# Designing a minibinder against methylmalonyl-CoA epimerase

The target is mitochondrial methylmalonyl-CoA epimerase from Protostomia.

Target sequence: MLGKLNHVAIACSDLDKTAKFYRDLGVKVSETVPLPEHGVYTVFVNFGNTKIELLKPYGDKSPIEGFLKKNKDGGIHHVCIEVPKIEEAMKKVKEMGVRTLTETTKIGAHGKPVVFLHPKDCGGVLVELEQE

Starting binder sequence: SEIEEKLSKLSPAARELAEEAIEELKNGKSFQFIMWKIATMYLDFEENEENGEYVNEYGLTEEELAQVMQVLNLYYDLRQEAEKANQ

Predicted starting complex, target first:
Amino acid sequence: MLGKLNHVAIACSDLDKTAKFYRDLGVKVSETVPLPEHGVYTVFVNFGNTKIELLKPYGDKSPIEGFLKKNKDGGIHHVCIEVPKIEEAMKKVKEMGVRTLTETTKIGAHGKPVVFLHPKDCGGVLVELEQE
Amino acid sequence: SEIEEKLSKLSPAARELAEEAIEELKNGKSFQFIMWKIATMYLDFEENEENGEYVNEYGLTEEELAQVMQVLNLYYDLRQEAEKANQ
């Protein structure tokens, strides 16, 4: 059930400042892209082998507002791990006693099947499994 | 409908959250939007000093939040089935 780390998502108190930090270090940093259907602005910091996804609220009632209220300086919102066969991975994590937040996979933001794992079973971090 | 039946069994606060999420999905928000919003609520339970109940900032227990997730999972699956029938 090994896959690669697709990204680490960071909710930012100041997206532009954080993006500038990585840009000044010489990392490839994308432009800021609004994703209205996801309620965020996003910036990708590309390290070649994986990426950091920087997030800032977009619009009213953004899904990360509650997280930022509790984490005023920002923080890691979730991690996304790729898996070769998501139905097998989901069965395996359930056998390990890890709860999934839905009973079935859903189509995620990249058009691929995903499942979210219960953050209390994953060391206090929201983990997303995504079909390769 | 099965969705309306499940909604009627939720506490008022849980129903409000479920109905809000369903409305967001109807208005074009992604499933990702809903999961990011709700999944992190599982990390916010604190003891209410007045009654000893562990609740999040919306006043929901973990059991109530799980019930909301069951309704949203069902709603989304039914929508996906309907969308496939229209392909």

All structures and binding effects described here are inferred by computation rather than measured.

## Helices 3 and 4

K29->R + N73->H + Q80->Y, applied to the starting binder, yields a looser predicted binder. H73 rests against target K106 but lacks the hydrogen bond that N73 makes to it. R29 trades contact with target E37 for backbone hydrogen bonds, and Y80 finds no steady partner. No single edit can be blamed, and the starting design remains the parent sequence.

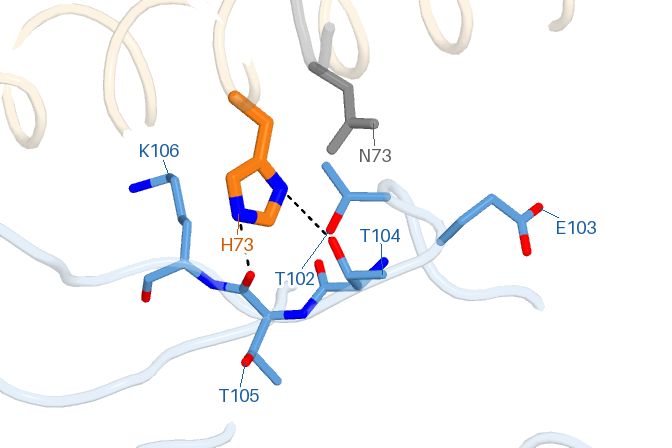
N73->H beside target T102 and K106, with the old side chain gray, the new one orange and target residues blue. Only one of the repeated predictions is pictured each time, with dashes for its possible hydrogen bonds; a bond that most other predictions lack is treated as absent in the text.

The Q32->D + M35->A + N73->D mutant is predicted to bind more tightly than the parent sequence. D73 gains a salt bridge to target K106 and a hydrogen bond to the backbone of target E103. These plausibly outweigh a cost at binder position 32, where a hydrogen bond to target E128 gives way to neighbouring negative charges. A35 still touches target F116. All three edits carry forward.

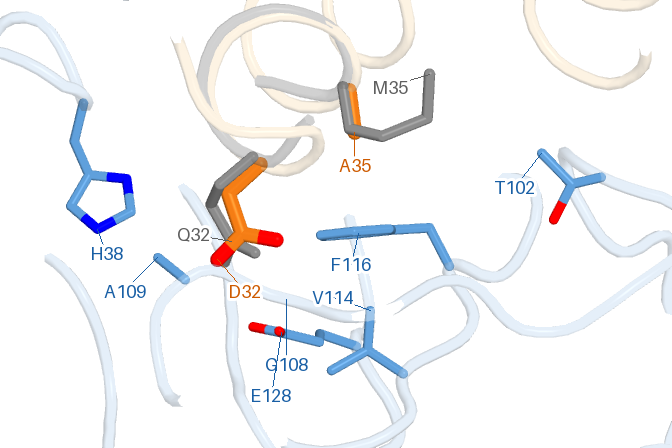
Q32->D and M35->A near target F116 and E128.

Swapping in F33->E is expected to leave the binder much weaker. The phenyl ring lies against target H38, G39 and P63, whereas the glutamate sits beside the like charge of target E37. Binder S30 also loses its hydrogen bonds to that residue's backbone. Lost packing and repulsion probably both contribute.

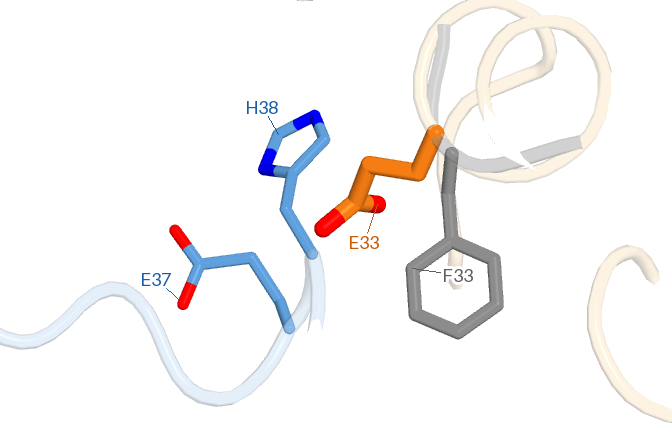
F33->E near target E37 and H38, with the old binder laid onto the new pose.

Should the binder carry F33->A + K37->I + L43->I, its predicted affinity falls sharply. I37 still meets target P63, and I43 reaches target F67, H77 and L126, but A33 loses target G39 and P63. The missing ring is a likely cause, although this mutant does not isolate it.

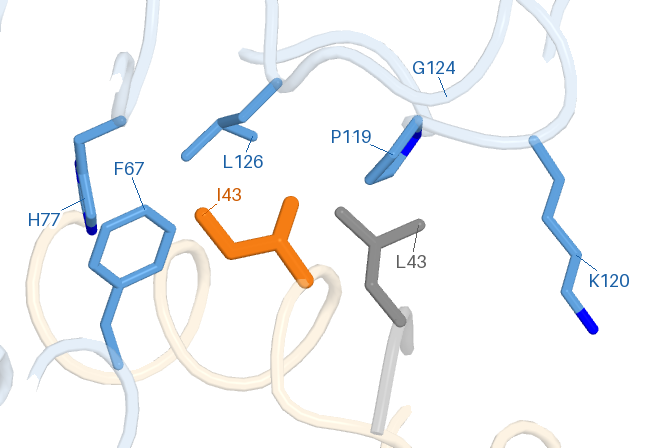
L43->I among target F67, H77, P119 and L126.

For D73->E, the predicted outcome is essentially no change in affinity. The longer side chain keeps the salt bridge to target K106 and gains hydrogen bonding to target T104, which binder D77 loses. Either carboxylate appears to suit this site, and the parent sequence keeps D73.

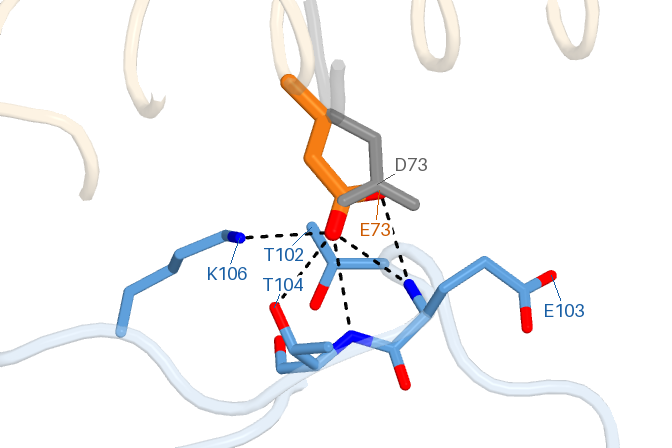
D73->E beside target T102, E103, T104 and K106.

The F33->I + A35->P + E57->A mutant binds far worse in the model. I33 is hydrophobic but misses target G39 and P63. P35 touches target K106 and F116, yet proline may strain helix 3, while A57 gives up only a glancing contact with target K69. Ring loss and helix strain cannot be separated here.

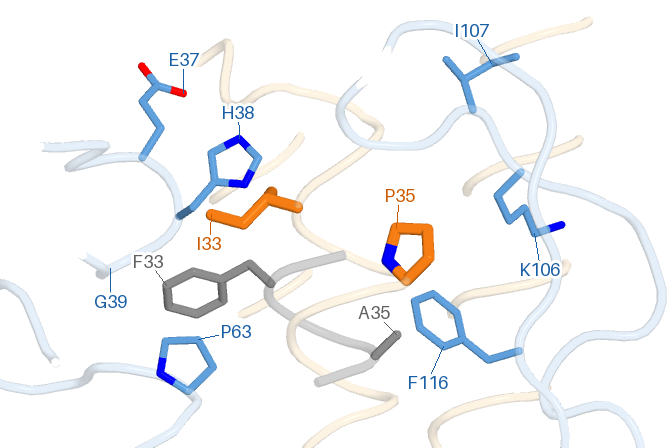
F33->I and A35->P with target H38, P63, K106 and F116.

## Helix 2 and the loop after helix 3

E20->A yields a predicted binder equivalent to the parent sequence. Alanine removes the salt bridge to target K61 and supplies nothing in its place. That ion pair apparently adds little, as is common where water competes for both charges. The edit is not retained.

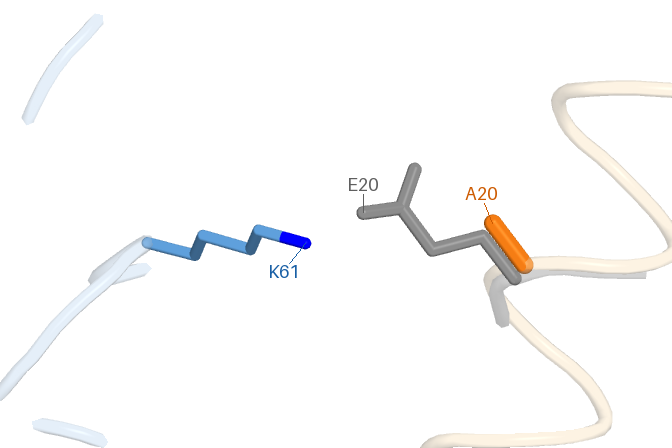
E20->A near target K61.

The K37->R + Y42->R + D77->N mutant is expected to bind much less tightly than the parent sequence. R37 keeps contact with target P63, but R42 loses target L101 while hydrogen bonding to target H118. N77 exchanges the salt bridge to target K106 for a hydrogen bond. Each edit makes the binder more positive, which may suit this lysine-rich target surface poorly.

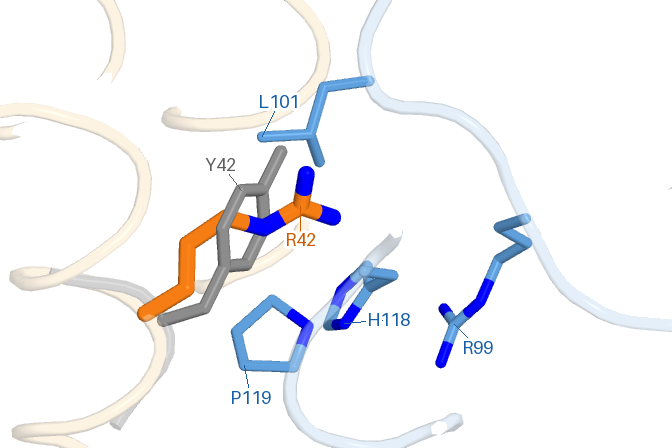
Y42->R among target R99, L101, H118 and P119.

Swapping in D44->S leaves an equally good binder in the model. Both side chains lie against target K70, so the charge seems dispensable in this setting. The parent sequence keeps D44.

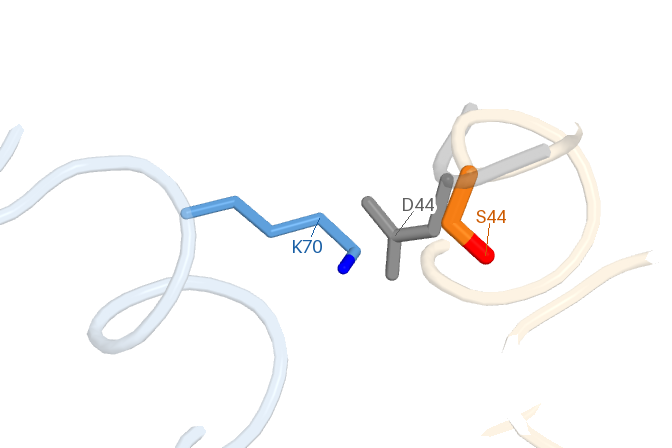
D44->S beside target K70.

Should the binder carry L43->D, its predicted affinity rises. Leucine nestles against target P119 and G124, whereas aspartate only grazes target K70, and binder T40 gains a backbone hydrogen bond with that lysine. The loop may settle more favorably with an acid near the positive charge, though the direct contacts of D43 do not explain the gain. D43 joins the parent sequence.

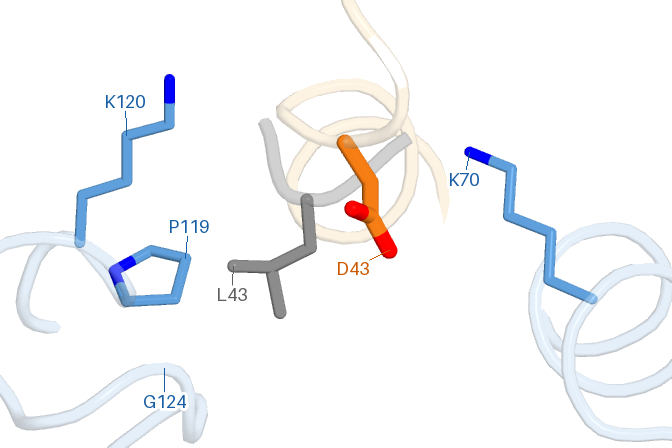
L43->D with target K70, P119, K120 and G124.

## The aromatic face of helix 3

For G28->R + K29->R + F33->H, the computed outcome is little change in affinity. R28 engages target E37 as R29 leaves it, and the H33 ring keeps contact with target P63. Binder S30 loses its hydrogen bonds to target E37 and H38, but S30 and F31 form new ones to the target backbone at A109 and I107. These exchanges may balance, and none of the edits is kept.

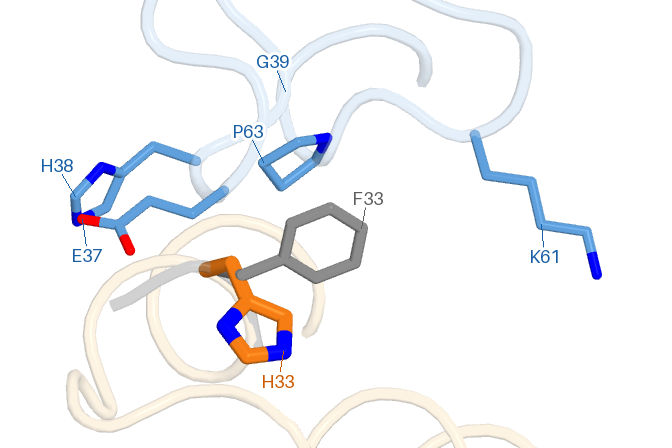
F33->H near target H38, G39 and P63.

The F33->Y mutant binds about the same in the model. Tyrosine preserves the packing against target H38, G39 and P63 and adds a hydrogen bond to the backbone of target K61. That bond may only repay the cost of taking the hydroxyl out of water. F33 stays.

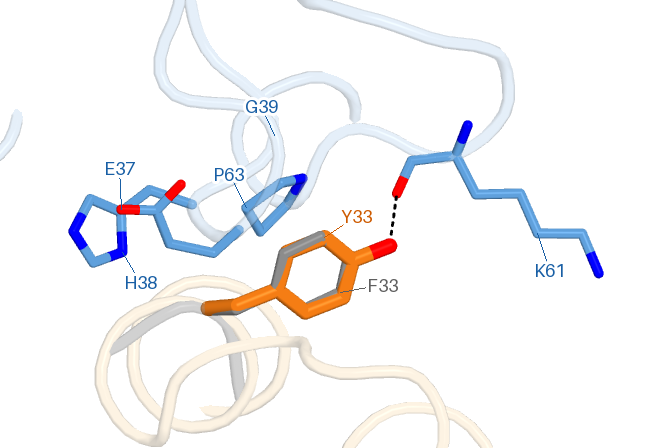
F33->Y with target H38, G39, K61 and P63.

F33->Y + W36->M + T40->D yields predicted binding on a par with the parent sequence. Y33 behaves as before, and M36 keeps target P63, H77, H78 and F116 while losing V40 and L55. Binder D40 and D43 both form salt bridges to target K70. Methionine may be an adequate filler, or the new ion pairs may mask a loss. The parent sequence is unchanged.

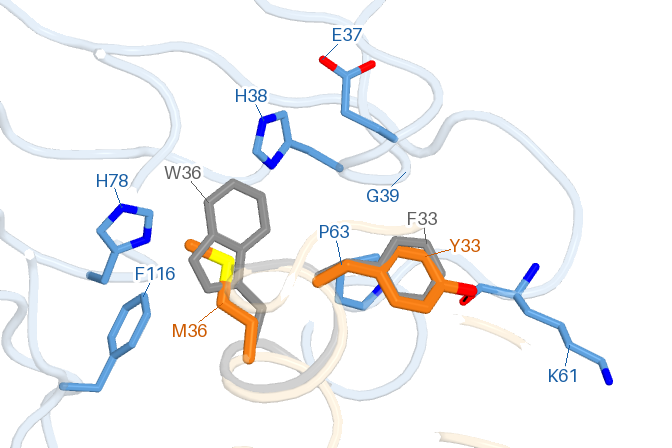
W36->M and F33->Y among target H38, P63, H78 and F116.

## Helix 4 and target K106

Taken alone, D77->Q is predicted to loosen binding. Aspartate forms a salt bridge to target K106 and a hydrogen bond to target T104, whereas glutamine merely brushes the threonine. Together with the earlier mutant containing N77, this suggests that the charge matters.

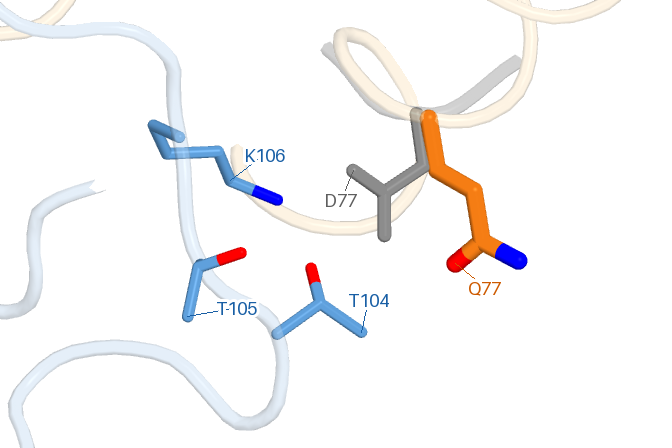
D77->Q beside target T104, T105 and K106.

Swapping in A35->H + E62->Y + D73->N is expected to leave a far weaker binder. H35 adds contact with target T102, but Y62 forfeits the salt bridges to target R99 and K120. N73 loses both its hydrogen bonds and the salt bridge to target K106. Removing the acids is the likely cause, though their shares are unknown.

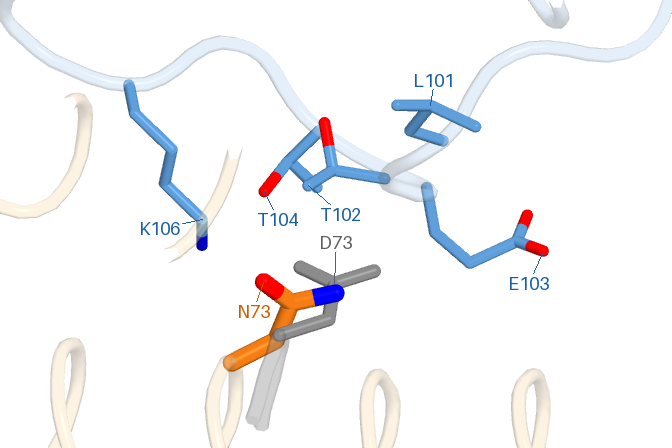
D73->N near target T102, E103, T104 and K106.

Should the binder carry Y76->E, its modelled affinity holds steady. Glutamate lies against target K106 as tyrosine does, without forming a salt bridge. Simply placing an acid near this lysine seems insufficient, and Y76 stays.

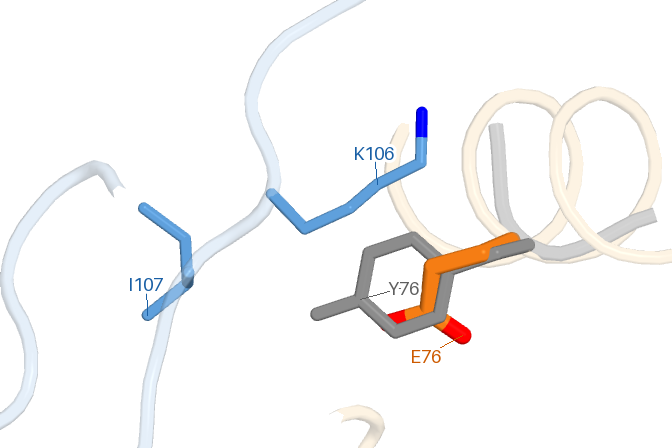
Y76->E beside target K106 and I107.

The D73->Y mutant is predicted to bind much worse. Tyrosine spreads across target L101, T102 and E103 and hydrogen bonds to their backbone, but it has no salt bridge to target K106. Binder D77 also loses its bond to target T104. Broader contact apparently cannot replace a well-placed charge.

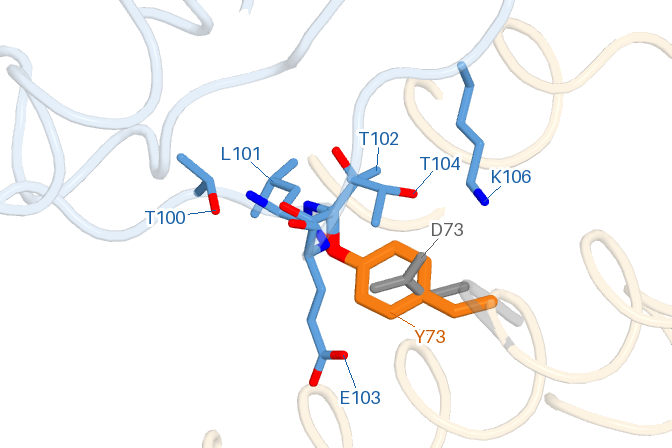
D73->Y against target L101, T102, E103 and K106.

## The whole interface

The best design overall carries Q32->D + M35->A + L43->D + N73->D. It is predicted to bind more tightly than the starting binder, with a confidently modelled interface.

Final sequence: SEIEEKLSKLSPAARELAEEAIEELKNGKSFDFIAWKIATMYDDFEENEENGEYVNEYGLTEEELAQVMQVLDLYYDLRQEAEKANQ

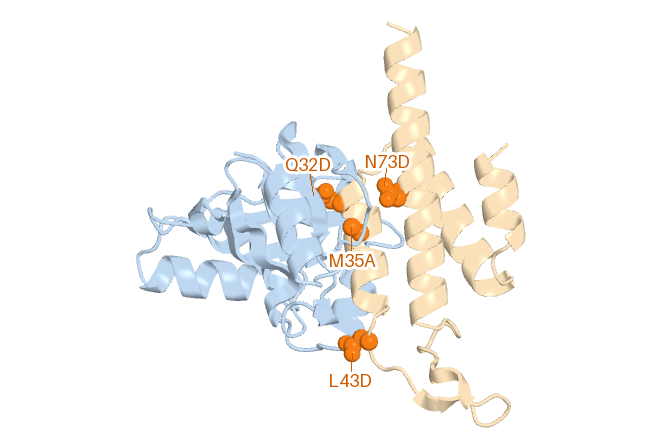
The final complex, with the target pale blue, the binder pale orange and side chains that differ from the start as orange spheres.

The predictions favor a binder that combines acids on helix 4 with aromatic packing on helix 3. Binder position 73 does best with aspartate or glutamate and position 77 with aspartate, both paired with target K106. Binder E62, facing target R99 and K120, is probably worth keeping, although it is never changed alone. In the binder's loop, position 43 prefers aspartate to leucine.

Binder position 33 favors a ring that reaches target P63: phenylalanine or tyrosine, and possibly histidine alongside other edits. Position 36 holds a large hydrophobic side chain against target H77, H78 and F116, with methionine matching tryptophan in one combined mutant. Positions 20, 44 and 76 tolerate the substitutions tried. The changes to avoid, according to the predictions, are removing the ring at 33, neutralizing 73 or 77, and trading a salt bridge at 73 for bulk.